Designing a minibinder against ScpB

Our target was ScpB, a subunit of the SMC-Scp complex from Gammaproteobacteria.

Target sequence: MIIELAPVLEAILLAADKPLSVERLGELFDEHDGVDKKRIRNTLRQLQESHQGRGFQLVEVASGFRFQVHQDYALWVARLWQEKPQRYSRALLETLSIIAYQQPITRGEIEAIRGVGVSSPIIQTMLERSWIRSVGHKEVPGRPELFATTKEFLDHFSLKQLSDLPALDELESWDETTMAPAKLKQPQQQEIEVVTEPIH

Starting binder: MSEEAKDELDDLFIELKELADDPNATDEDLDKVLDKIIDIFYENFYNSPNFYIYLGAIIFLYLILKKKKKKKQ

This is the structural model for those sequences.
Amino acid sequence: MIIELAPVLEAILLAADKPLSVERLGELFDEHDGVDKKRIRNTLRQLQESHQGRGFQLVEVASGFRFQVHQDYALWVARLWQEKPQRYSRALLETLSIIAYQQPITRGEIEAIRGVGVSSPIIQTMLERSWIRSVGHKEVPGRPELFATTKEFLDHFSLKQLSDLPALDELESWDETTMAPAKLKQPQQQEIEVVTEPIH
Amino acid sequence: MSEEAKDELDDLFIELKELADDPNATDEDLDKVLDKIIDIFYENFYNSPNFYIYLGAIIFLYLILKKKKKKKQ
Repeated sequence: MIIELAPVLEAILLAADKPLSVERLGELFDEHDGVDKKRIRNTLRQLQESHQGRGFQLVEVASGFRFQVHQDYALWVARLWQEKPQRYSRALLETLSIIAYQQPITRGEIEAIRGVGVSSPIIQTMLERSWIRSVGHKEVPGRPELFATTKEFLDHFSLKQLSDLPALDELESWDETTMAPAKLKQPQQQEIEVVTEPIH
Repeated sequence: MSEEAKDELDDLFIELKELADDPNATDEDLDKVLDKIIDIFYENFYNSPNFYIYLGAIIFLYLILKKKKKKKQ
């Protein structure tokens, strides 16, 4: 008999303590279950849609799918634990953002963008958290090490892929668009959209 | 809540850009505005997965604006 896949996937994802890929989810079923990767992907999409209006949501990150608290309710959840978001030092945030946008990049190139040196403890912290890794050496005298972000970076910051970072053009118009992603093509000839009211 | 924080953040972004173009503004002036922006983020955007992404983007914008200011001086 064909199993009802949605509640099964929901239970698995609720019990998991890390994101699960479609491939890994598929490994949990055998041939008698009648479950293939296409059915898993369709069911995950259905789960995402059916969790609208709930206190938690299904999201896709680089390593797969996970449930997480819906951002609209994070304020109340934070009260339960009496915790605030991890407040990283400004030097760490600067260094990490430079790596994210300019990777692959050397330490010297990071320092040139910052205008000041980069401390070894900051680099070590990001390496220990697996947010960055060495991806080789630049072929110039001294052969300095090149850094890039990792899957763990993407998972931690809830990204599916690196191109989901705001683009440079979005950065320039950032303060006008109020945090909304500006990756979609310009609404364009859609001054007509200004007609969200019928009048234009 | 997010509407009031959004409005204050928009004002601070405008101020940051104005200071980056002001030849009399110092690096300390830009740093103070960025610190206010960072505080608004931590006060208003709890546990959001997008929180650090937007904060990182803003910090990168600050670095680019600051670098542009030094080149024009």

Every structure and binding outcome here was a prediction from modeled complexes, not a measurement.

We began with N50E/K68E. In the starting binder, our first template, N50 and K68 of helix 3 only grazed the target's Q71 and E172, respectively. Next to the template, this mutant was predicted to bind better, and it became the new template. The pose shifted, E50 packed against target Q71, and E68 had no steady partner. Closer packing may have helped, as may a glutamate's ability to accept hydrogen bonds from nearby glutamines.

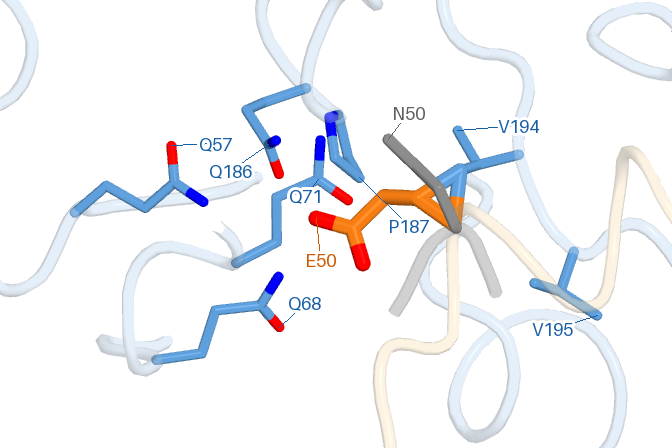
N50E near target Q57, Q68 and Q71, with the old side chain gray, the new one orange and target residues blue. Throughout, dashed lines are the polar contacts of just the one model drawn; only those that persist from model to model count as bonds in the text.

Next came Y42V/Y52Q/L61V. Binder Y42 and Y52 lay against the target's R87, Y88 and F157 and hydrogen-bonded to the nearby backbone, while L61 touched target L171. The prediction: a worse binder, so the template stayed. The valines kept the packing partners, but both backbone bonds vanished, and Q52 left target Y88. A polar glutamine probably suited that aromatic patch poorly.

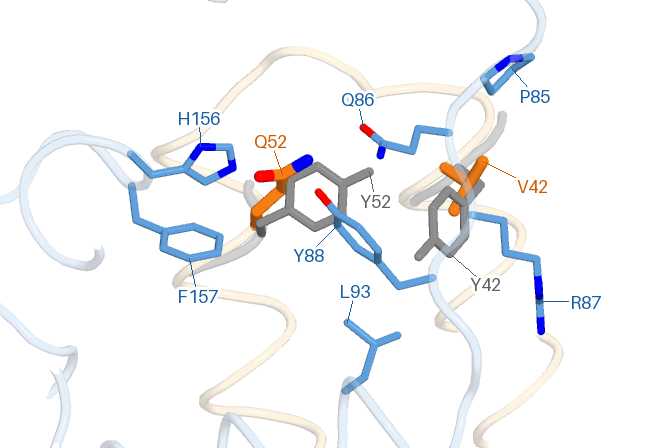
Y52Q and Y42V with target Q86, R87, Y88 and F157.

In D31N/D35E/S48A, both aspartates being replaced had formed salt bridges from helix 2 to target R90, and S48 had hydrogen-bonded to target Q71. Bottom line: predicted binding was about unaffected, and we kept the template. N31 hydrogen-bonded to the arginine, E35 preserved a salt bridge, and A48 merely brushed the glutamine. Apparently the arginine did not need both charges.

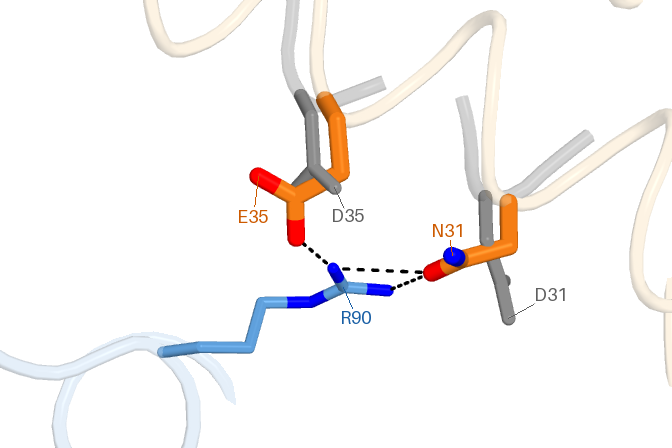
D31N and D35E beside target R90.

F51Y/Y52G/I53A changed consecutive residues of helix 3. F51 had rested on target Q71, Y52 on target Y88 and F157, and I53 among the target's F157, L159, L165 and P166. These mutations yielded a looser binder in the model and were dropped. Y51 kept its partner, but G52 hardly reached the target and A53 held only target L159. The likely cost was uncovered hydrophobic surface, and glycine may also have weakened the helix.

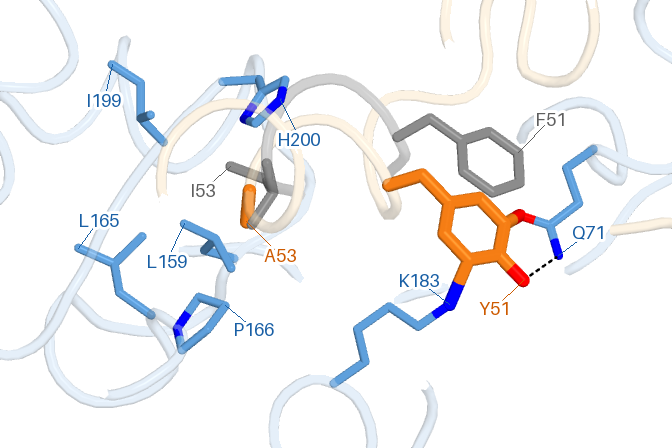
I53A and F51Y with target Q71, L159, L165 and P166.

Then came Y46W/I53T/L55S. The binder's loop residue Y46 had leaned on target A74, L75 and A78, I53 had filled its hydrophobic patch, and L55 had skimmed target L93. This form was predicted to grip far less tightly and was discarded. The pose moved, W46 traded target A74 for P85, T53 lost target L165, and S55 lost steady contact. A bulkier loop residue and added polarity on helix 3 may have combined to unseat the binder.

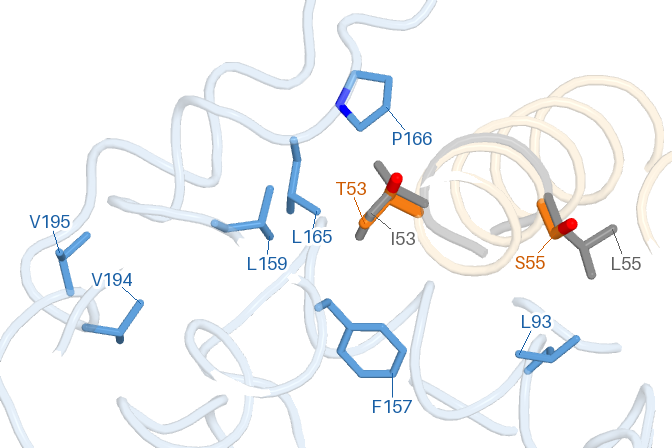
I53T and L55S with target L93, F157, L159, L165 and P166.

In D31Q/Y54I/F60Y, the original D31 had paired with target R90, Y54 had covered target P166, M179 and L184, and F60 had nestled among target S97, I98, Y101, Q102 and L168. Compared with the template, the mutant was expected to bind about equally well, so it was not adopted. Q31 still hydrogen-bonded to the arginine, and I54 kept only the methionine. Y60 lost some packing but hydrogen-bonded to target Q102, perhaps in compensation.

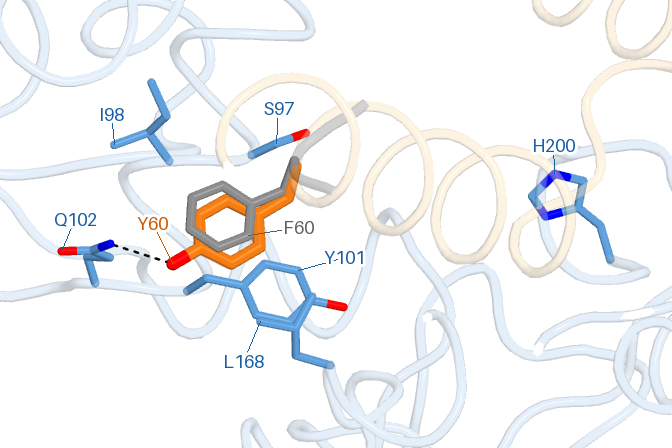
F60Y among target S97, I98, Y101, Q102 and L168.

F51Y/I53Q/K67D revisited F51, on target Q71, and I53, in the patch around target L159, and added K67, which just reached target I113. The computed result: essentially no change in binding, and none in the template. Y51 gained target W174, and D67 had no stable contact. Q53 packed on target L159 and P166 and hydrogen-bonded to the backbone of target F157 and S158. A polar residue could apparently work here if it found partners.

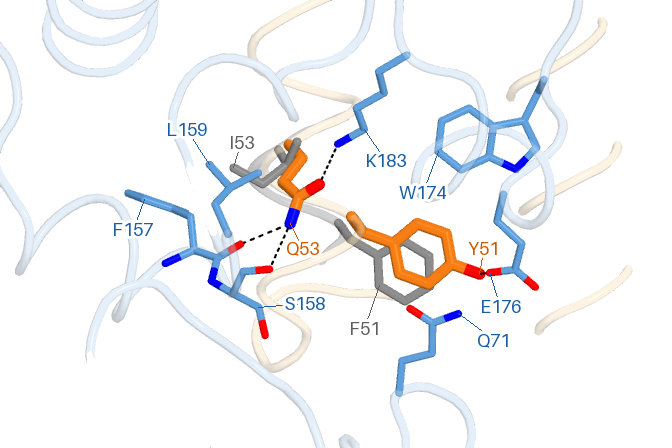
I53Q and F51Y with target Q71, F157, S158, L159 and W174.

P49Y/I58F placed aromatic rings where P49, at the start of helix 3, had met target F157 and S158, and where I58 had grazed target L171 and M179. Bottom line: poorer predicted binding, and the pair was set aside. The pose shifted, Y49 exchanged target F157 for Q68, and F58 packed on target L171 and W174. Proline suits a helix's first turn, so its loss may have outweighed the added packing.

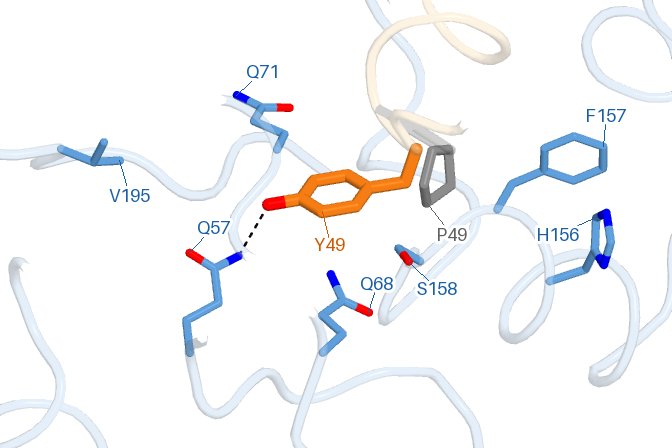
P49Y near target Q68, F157 and S158.

Y46G/Y52M/Y54R removed three tyrosines. Y46 had lain on target A74, L75 and A78, Y52 on target Y88 and F157 with a bond to the Q86 backbone, and Y54 on target P166, M179 and L184. These mutations gave a tighter predicted binder, which became the template. In a shifted pose, G46 scarcely touched the target, M52 kept both aromatic partners, and R54 lay along target M179 while hydrogen-bonding to T178. Methionine probably supplied the hydrophobic bulk that glutamine and glycine had lacked, and the new bond may have helped, though no mutation was tested alone.

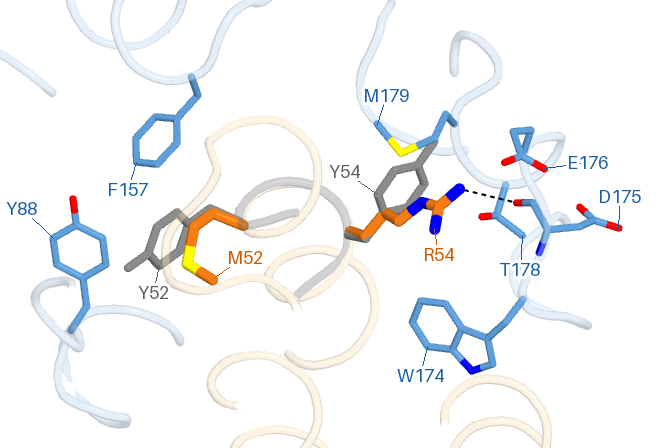
Y54R and Y52M with target Y88, F157, T178 and M179.

With D31F/I58M we returned to D31, salt-bridged to target R90, and I58, lightly touching target L171. This form gripped less tightly in the prediction and was not kept. M58 packed on target L171 and M179. F31 lay against the arginine without bonding to it, and binder Y62 lost its hold there too. Since asparagine and glutamine had been tolerated at 31, losing polar contact was a plausible cause.

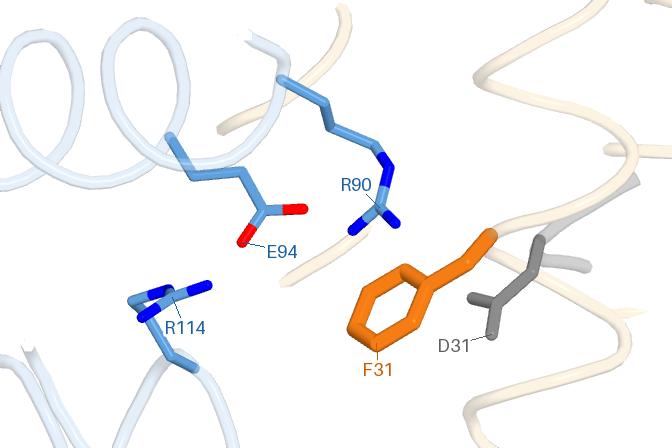
D31F near target R90, E94 and R114.

In K6R/I53V/F60Y, the original K6 of helix 1 had touched target W174, I53 the patch including target L165, and F60 the pocket around target I98 and Y101. Next to the template, which stayed, the mutant was predicted to bind about as well. R6 lost steady contact, V53 gave up only target L165, and Y60 kept its packing while bonding to target Q102. Valine seemed to preserve enough hydrophobic cover.

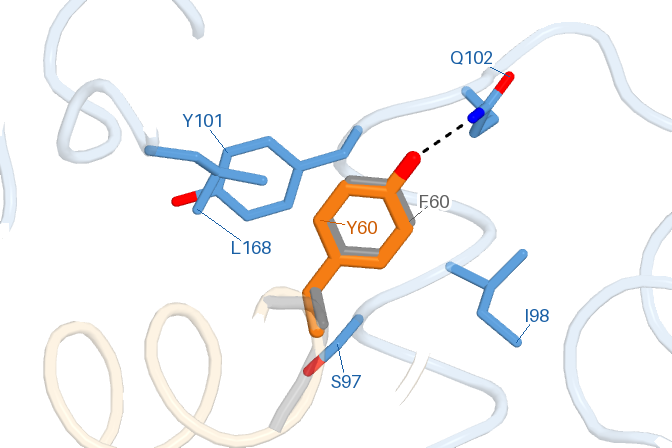
F60Y with target S97, I98, Y101, Q102 and L168.

Next was I38W/E50H/R54V. I38 had packed on target R90, while E50 and R54 had hydrogen-bonded to target Q68 and T178, respectively. The model's verdict: a worse binder, leaving the template in place. W38 spread across target S89, R90 and L93, H50 bonded to the backbone of target M179 and A180, and V54 moved onto target W174. The new contacts may not have repaid the loss of the original hydrogen bonds.

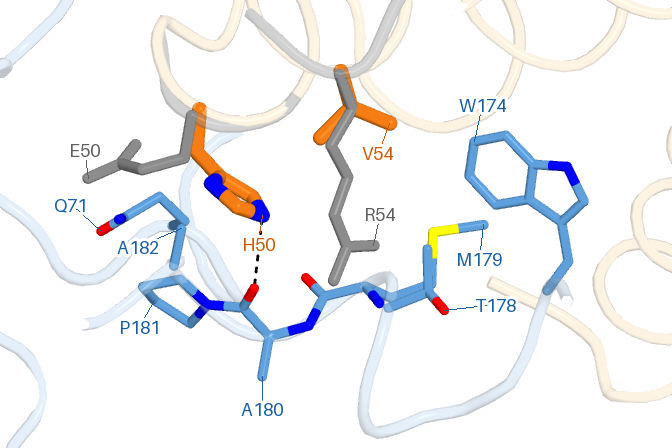
E50H and R54V with target Q71, W174, T178, M179 and A180.

F13I/D35F/K67R replaced F13, on target L171 and E172, D35, salt-bridged to target R90, and K67, at the edge of target A112 and I113. Bottom line: computed binding was largely unaffected, and the template stood. I13 kept its partners, R67 packed on target I113, and F35 hardly met the arginine. The salt bridge from 35 seemed dispensable, perhaps because binder D31 still supplied one.

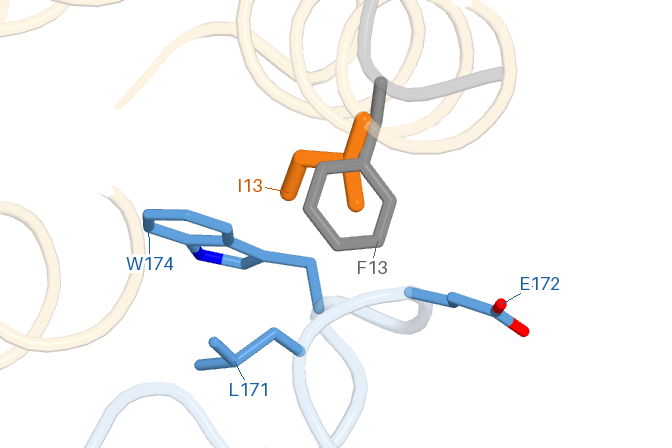
F13I beside target L171, E172 and W174.

In L9I/L34I/F60Y, L9 had packed on target W174, L34 on target R90, and F60 in its usual pocket. These mutations yielded a predicted binder roughly equivalent to the template and were not retained. I9 kept its contact, I34 drew back, and Y60 again bonded to target Q102. That recurring bond had brought no clear gain, possibly because it only replaced bonds to water.

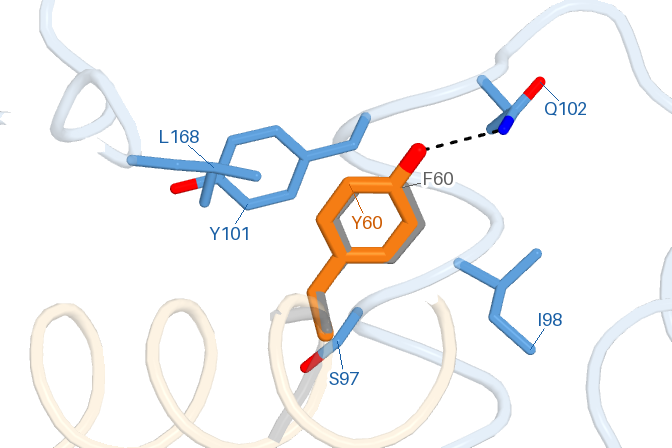
F60Y beside target Q102, with S97, I98, Y101 and L168.

Then we tried K17R/S48A/F51A. K17 had brushed target L171 and E172, and both S48 and F51 had packed on target Q71. This form was predicted to grip more tightly and became the template. R17 had no steady contact, A48 still packed on the glutamine, and the backbone of A51 now hydrogen-bonded to it. Binder F45 also reached that glutamine. Removing the ring may have allowed a closer approach, although the mutations were not separated.

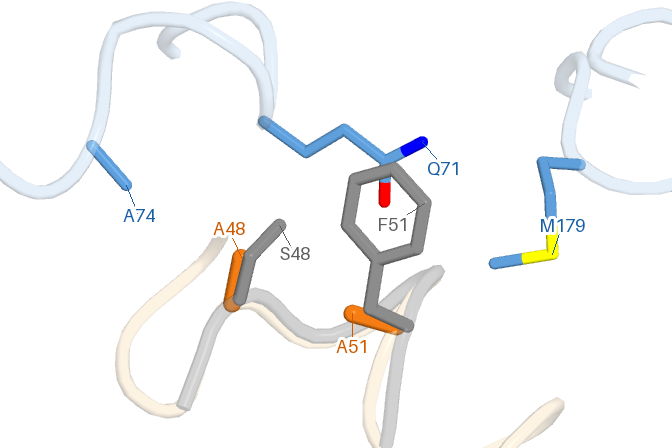
F51A and S48A with target Q71, A74 and M179.

P49R/F60I altered P49, on target F157, and F60, in the pocket bordered by target Q102. Against the template, the mutant was expected to bind worse and was dropped. R49 packed on target H156 and F157 but came close to the like charge of target R66, and I60 no longer reached target Q102. Repulsion, the missing proline or a less well filled pocket could each have contributed.

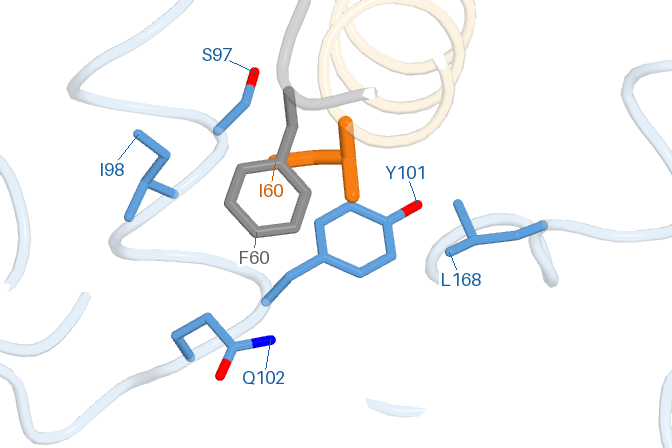
F60I among target S97, I98, Y101, Q102 and L168.

The best design overall carried K17R/Y46G/S48A/N50E/F51A/Y52M/Y54R/K68E. It was predicted to bind far better than the starting binder, with a confidently modeled interface.

Final binder: MSEEAKDELDDLFIELRELADDPNATDEDLDKVLDKIIDIFYENFGNAPEAMIRLGAIIFLYLILKKEKKKKQ

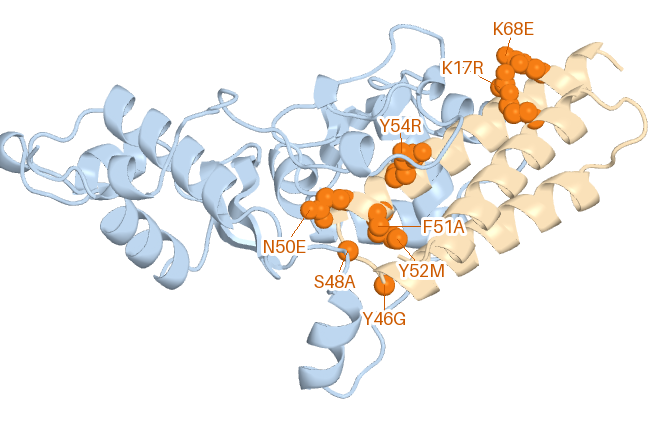
The whole final complex, with the target pale blue, the binder pale orange and the changed side chains as orange spheres.

So what did this target want? With the caution that mutations always came in groups, the predictions favored a largely hydrophobic helix 3: methionine at 52 against target Y88 and F157, isoleucine or valine at 53 near target L159 and P166, and phenylalanine or tyrosine at 60 against target I98 and Y101. Glutamine also served at 53, where it bonded to the target backbone.

Around that core, they favored proline at 49, small residues at 46, 48 and 51, glutamate at 50 for target Q57 and Q68, and arginine at 54 for target T178. On helix 2, position 31 fared best with an acid or amide facing target R90, while 35 was more forgiving. The predictions argued against glycine or glutamine at 52, alanine or threonine at 53, tryptophan at 46, phenylalanine at 31, isoleucine at 60, and larger residues at 49 or 58.